# Changing a nanobody against a nucleotidyl transferase domain

The target was a polymerase nucleotidyl transferase domain-containing protein from the TACK group of archaea. The site centred on target loops carrying nonpolar and acidic side chains, bordered by helices and strands. All structures and outcomes here were computed, and none was tested experimentally.

Target: MEDAEIIRRRLRAREEAIRRVRSFAESLRGRYAVVLVGSYARGDFNVWSDVDVVVVGDFAGNPLERLKGIDAPPGFEIIPLTPAELVERALKRDPLALEVLSTGVVVRDDFGLVERLKALGFRR

Starting nanobody: EVQLVESGGGLVQPGGSLRLSCAASGRTFGTNPVGWYRQAPGKGRELVAGINLIVGFTGYADSVKGRFTISRDNAKNTLYLQMNSLRPEDTAVYYCAFRASSYDNGIRYTYTYWGQGTLVTVSS

Numbering runs sequentially along each chain, and residues belong to the binder unless marked as the target's. Each trial modified the reference, meaning the best design so far, and was compared with it.

## N52->M and T58->R

In CDR2, N52 lay against target V47 and hydrogen-bonded to its backbone, while T58 grazed the same residue. With N52->M and T58->R, binding was expected to decrease sharply. The variant could not be placed reliably and was discarded. Methionine cannot reproduce the amide's hydrogen bonding, although either change could have been responsible.

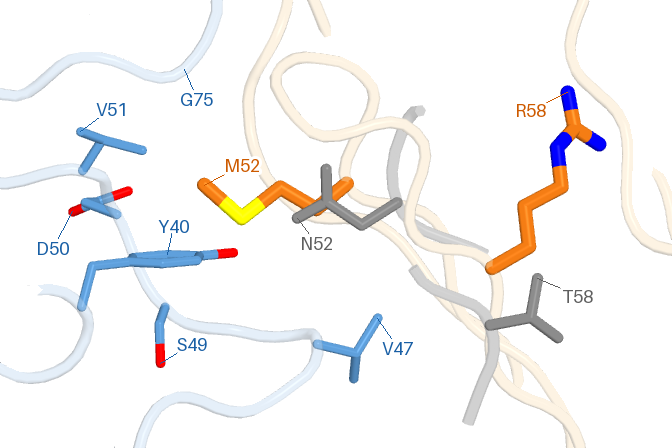
N52->M and T58->R near target Y40, V47 and S49, with old side chains gray, new ones orange and target residues blue. The close-ups each come from a single predicted structure, whose polar contacts are dashed; the description keeps to bonds found in a majority of the models.

## N52->P and R108->V

N52->P replaced the same asparagine, and R108->V removed a CDR3 arginine that formed salt bridges with target D50 and E77. When both were applied, predicted binding went down steeply. No dependable complex emerged. Proline may have distorted CDR2 besides removing its amide, and valine's share was unknown.

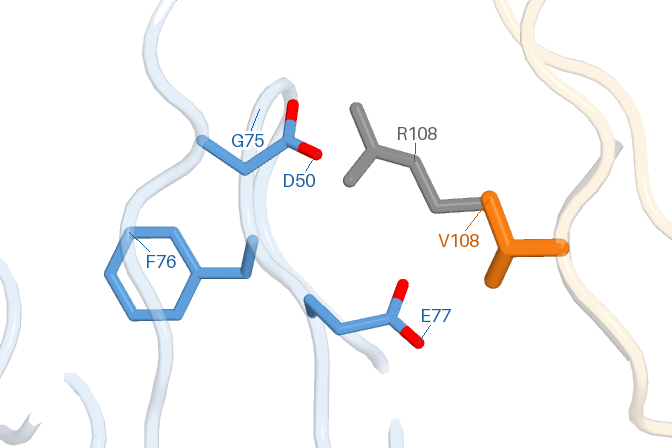
R108->V beside target D50 and E77, overlaid on the earlier pose.

## N52->I

This change alone exchanged the amide bonded to target V47 for a hydrocarbon of similar size. With N52->I in place, modelled binding fell greatly. The binder's position became uncertain, as with methionine and proline, suggesting that this spot needed a polar partner for the target backbone. N52 stayed.

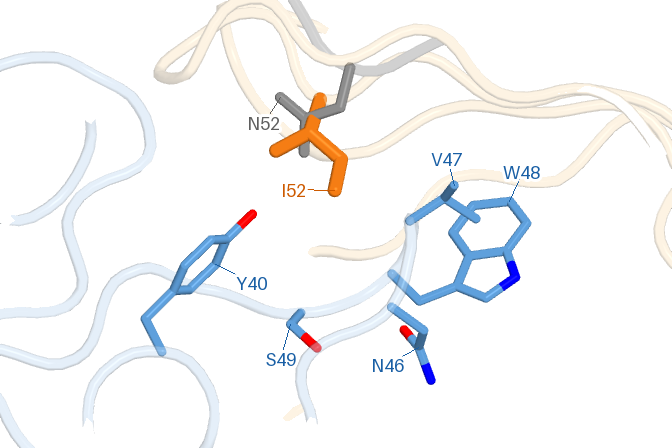
N52->I near target Y40, V47 and S49.

## G50->M and F57->V

In CDR2, G50 brushed target V47, while F57 rested against target R10, A13, F45 and V47. Predicted affinity after G50->M and F57->V was much reduced. No trustworthy arrangement was found. Methionine may have crowded the loop, or valine may have covered too little of the ring's patch.

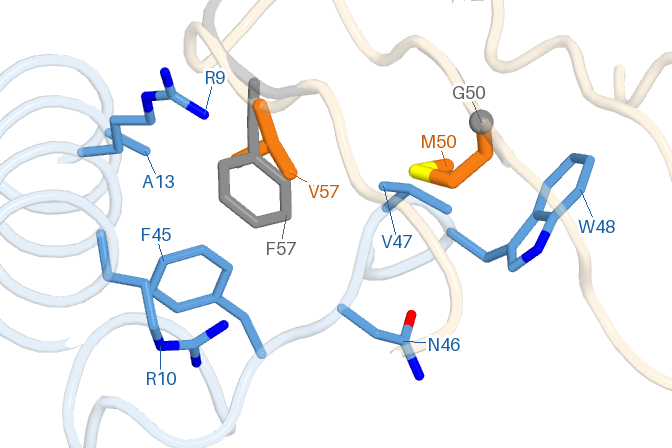
F57->V and G50->M near target R10, F45 and V47, overlaid on the earlier pose.

## G106->Y and R108->K

G106 in CDR3 skimmed target L64 and L67, and R108 held its salt bridges. Once G106->Y and R108->K were made, binding was expected to decrease. The binding mode was unresolved. Lysine preserved the charge, so arginine's shape or glycine's flexibility may have been the missing feature.

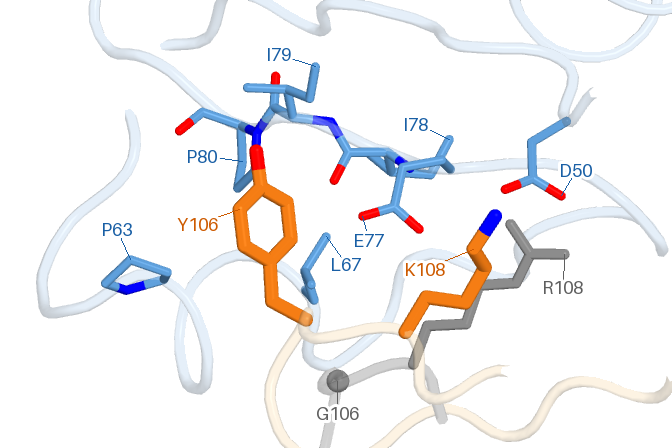
R108->K and G106->Y near target D50, L67 and E77, overlaid on the earlier pose.

## V55->L and R99->L

V55 in CDR2 nestled among target A13, E16, A17 and Y40. R99 in CDR3 lay along target W48, hydrogen-bonded to its backbone and paired with target D50. When V55->L and R99->L were applied, computed binding went far down. No convincing placement remained. Leucine could have overfilled the niche at 55, and at 99 it offered neither charge nor a side-chain donor.

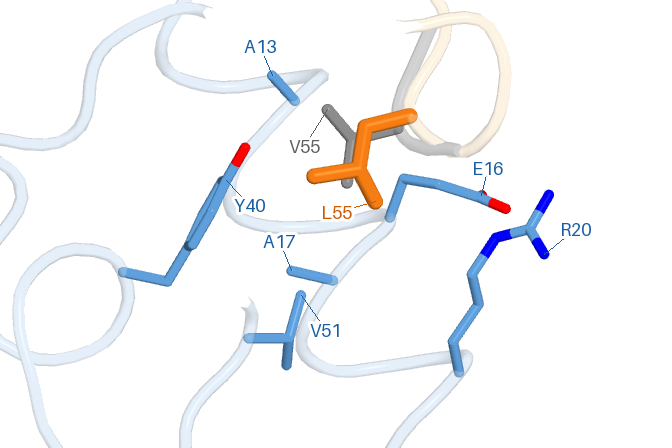
V55->L among target A13, E16, A17 and Y40.

## N105->R

N105 in CDR3 only grazed target L64. With N105->R in place, predicted binding stayed about level. Arginine made similarly faint contact with target K68, suggesting a peripheral position. The starting design remained the reference.

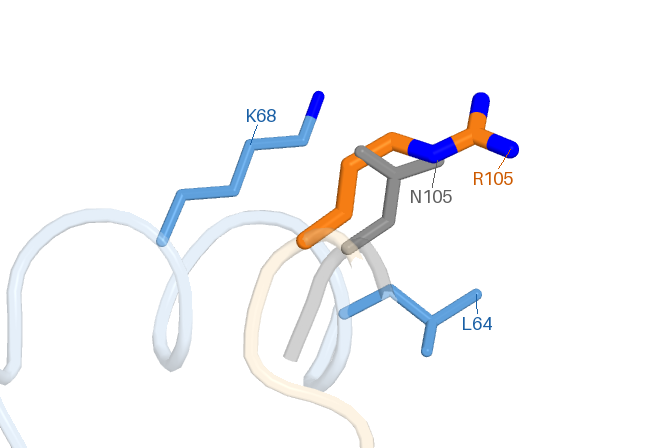
N105->R near target L64 and K68.

## T31->F, N105->Y and I107->A

T31 in CDR1 brushed target P74. In CDR3, N105 skimmed target L64 and I107 pressed against it. Modelled affinity after T31->F, N105->Y and I107->A was reduced. None of the new residues kept a consistent contact. Shortening I107 plausibly cost hydrophobic burial that the added rings did not replace.

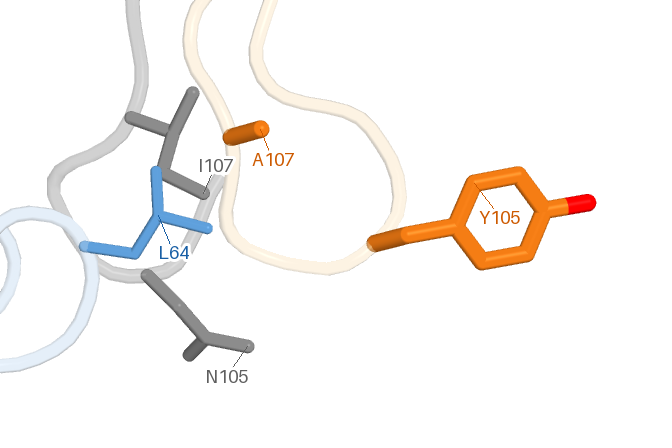
N105->Y and I107->A near target L64, with the old binder overlaid on the new pose.

## G35->R and F57->M

G35 in CDR1 lightly met target W48, and F57 covered the patch around target F45. With G35->R and F57->M, binding was expected to decrease sharply. The complex was poorly defined. Arginine may not have fitted near the tryptophan, or methionine, like valine, may have been a poor substitute for a flat ring.

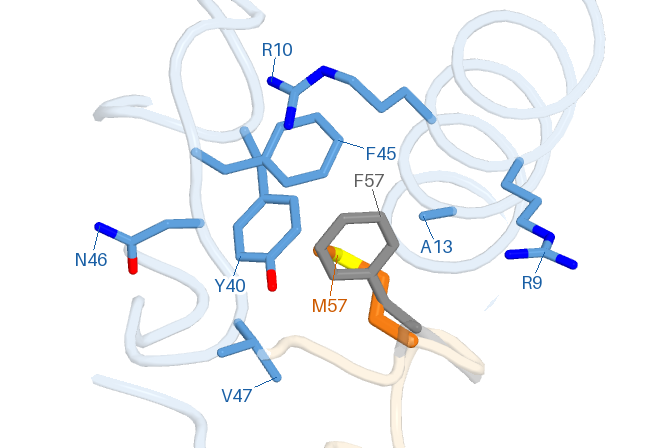
F57->M near target R10, A13, F45 and V47.

## T58->I and R108->F

T58 had marginal contact with target V47, and R108 bridged target D50 and E77 while touching target G75. When T58->I and R108->F were applied, predicted binding went up, and this variant became the reference.

I58 had no persistent contact, while F108 lay against target D50, F76 and E77. Y103 in CDR3 gained contact with target L67 and a hydrogen bond to the backbone of target I78, while I54 left target P74. The salt bridges from 108 thus appeared dispensable. A ring may have seated CDR3 better, although its effect was not isolated.

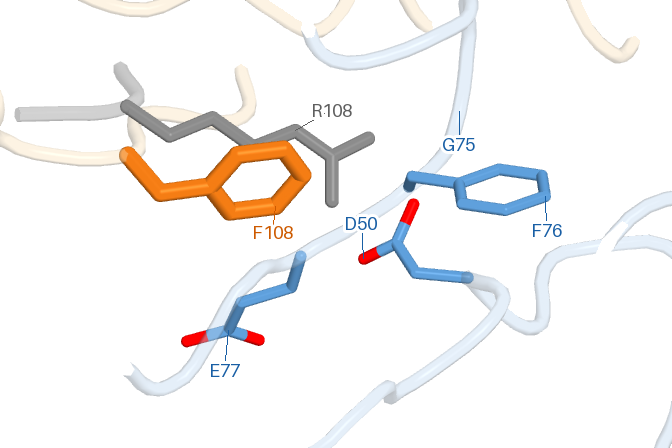
R108->F beside target D50, F76 and E77.

## P33->A, V55->T and F108->H

P33 in CDR1 touched target W48, V55 occupied the niche beside target Y40, and F108 lay across target D50, F76 and E77. With P33->A, V55->T and F108->H in place, modelled binding rose, and all were carried forward.

A33 still met target W48, and H108 retained target E77. T55 kept valine's contacts and added a hydrogen bond to target Y40. Contacts elsewhere shifted: N32 reached target G75, for example, while A97 left target W48. Threonine offers a hydroxyl within valine's branched shape, a plausible advantage, but the credit could not be divided.

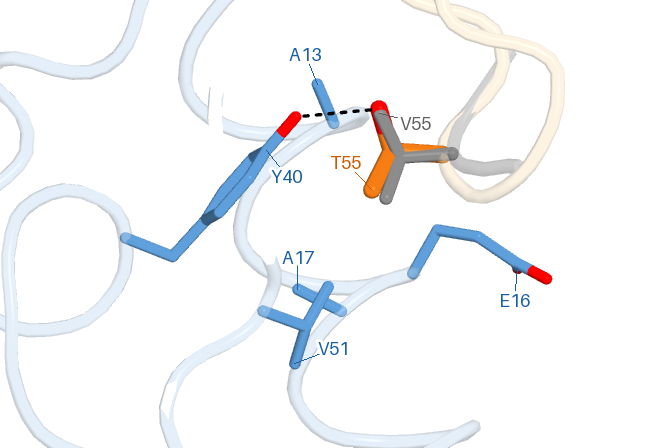
V55->T among target A13, E16, A17 and Y40.

## G50->S and Y103->L

G50 grazed target V47. Y103 lay against target L67, A72 and I78 and hydrogen-bonded to the backbone of the last. Predicted affinity after G50->S and Y103->L was greatly reduced. The variant had no reliable placement. Leucine lacked tyrosine's reach and hydroxyl, while serine, like methionine earlier, may have crowded position 50.

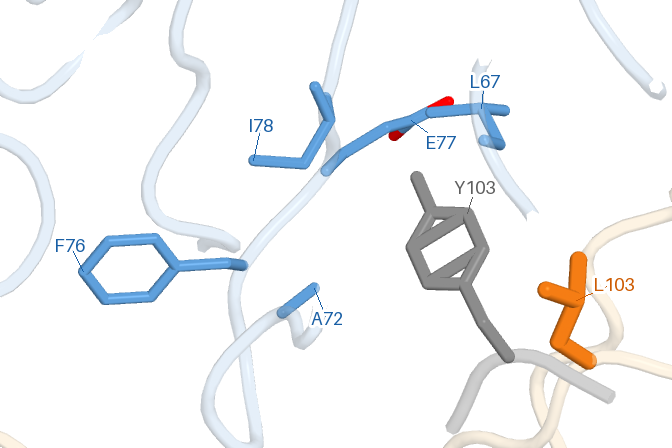
Y103->L near target L67, A72 and I78, overlaid on the earlier pose.

## T31->V

T31 had no lasting target contact in the reference. Once T31->V was made, binding was expected to increase, and the variant became the reference.

V31 had no lasting contact either. However, S101 in CDR3 gained a hydrogen bond to target D50 and now bonded to target G75 backbone to backbone. Y103 reached target E77, while I54 lost its regained contact with target P74. The benefit was probably indirect, and the contacts did not reveal how valine caused it.

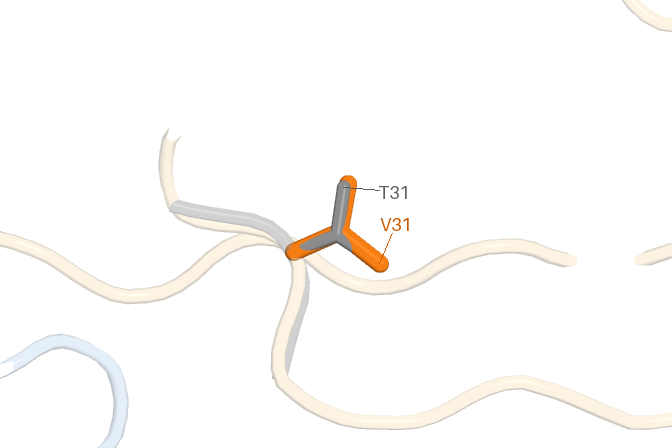
T31->V, with no target residue close enough to draw.

## I54->V and I107->L

I54 in CDR2 hydrogen-bonded through its backbone to target R20, and I107 now only skimmed target L64. When I54->V and I107->L were applied, computed binding stayed roughly flat. V54 kept the bond and leaned against target R20, and L107 met target L64 more fully. These modest hydrophobic exchanges brought no net gain and were not kept.

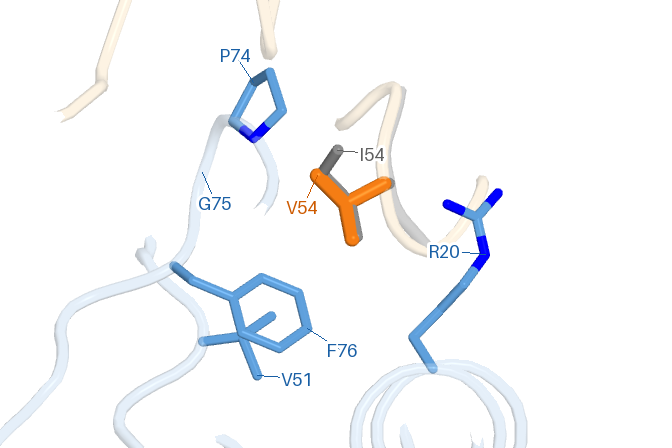
I54->V near target R20 and P74.

## A33->L and G106->T

A33 touched target W48, and G106 brushed target L64, L67 and K68. With A33->L and G106->T in place, predicted binding fell steeply.

L33 contacted target V47 and W48, and T106 met target L64. However, framework Y37 and R99 lost their packing against target W48, and S101 lost its bond to target D50. Leucine may have displaced the tryptophan's other partners, though threonine could also have strained CDR3. The reference stood.

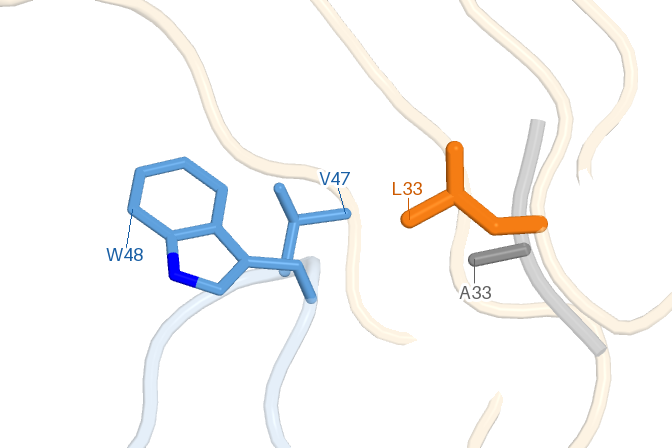
A33->L beside target V47 and W48.

## I54->V

Here I54, with its backbone bond to target R20, was shortened alone. Modelled affinity after I54->V was essentially unchanged. Valine again kept the bond and touched target R20, consistent with a main-chain interaction that either side chain could support. I54 was retained.

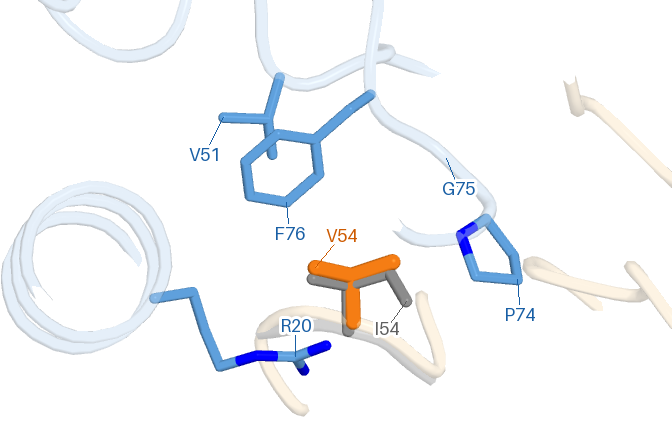
I54->V near target R20 and P74.

## N32->A, T55->N and S101->H

N32 in CDR1 touched target G75, T55 hydrogen-bonded to target Y40, and S101 bonded to target D50 and G75. With N32->A, T55->N and S101->H, binding was expected to decrease sharply. No dependable complex emerged, and the variant was discarded. Asparagine, like leucine, lacked the compact branched shape at 55, and histidine may have been too large for serine's place, but the causes could not be separated.

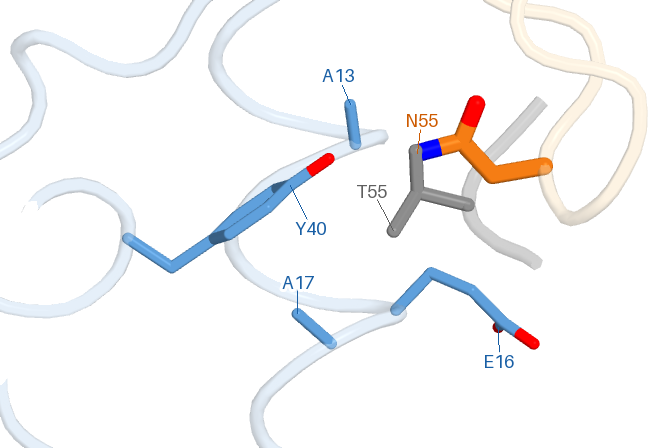
T55->N among target A13, E16, A17 and Y40.

## What this target wants from a binder

The best design carried T31->V, P33->A, V55->T, T58->I and R108->H. It had a confidently modelled interface and was predicted to bind far better than the starting nanobody.

Final nanobody: EVQLVESGGGLVQPGGSLRLSCAASGRTFGVNAVGWYRQAPGKGRELVAGINLITGFIGYADSVKGRFTISRDNAKNTLYLQMNSLRPEDTAVYYCAFRASSYDNGIHYTYTYWGQGTLVTVSS

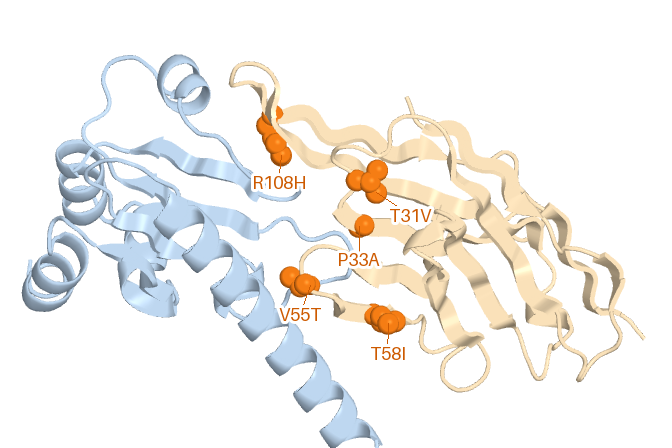
The final complex, with the target pale blue, the binder pale orange and changed side chains as orange spheres.

The predictions favored surrounding target W48 with a small residue at 33, framework Y37 and L47, and R99, which also paired with target D50. In CDR2 they favored N52, finally hydrogen-bonded to target Y40 and the backbone of target V47 and S49. Beside it, they favored compact T55 against target Y40 and aromatic F57 over the patch around target F45.

In CDR3, the preferred residues were small, polar S101 at target D50 and G75, Y103 reaching target I78, and a ring at 108 against target E77. Valine was favored at 31 despite lacking direct contact, while 54 and 105 tolerated some variation.

The clearest change to avoid was a nonpolar replacement for N52. Enlarging glycines 35, 50 or 106, adding bulk at 33, 55 or 101, and replacing F57, R99 or Y103 also accompanied weaker predicted binding, though only in combination with other changes.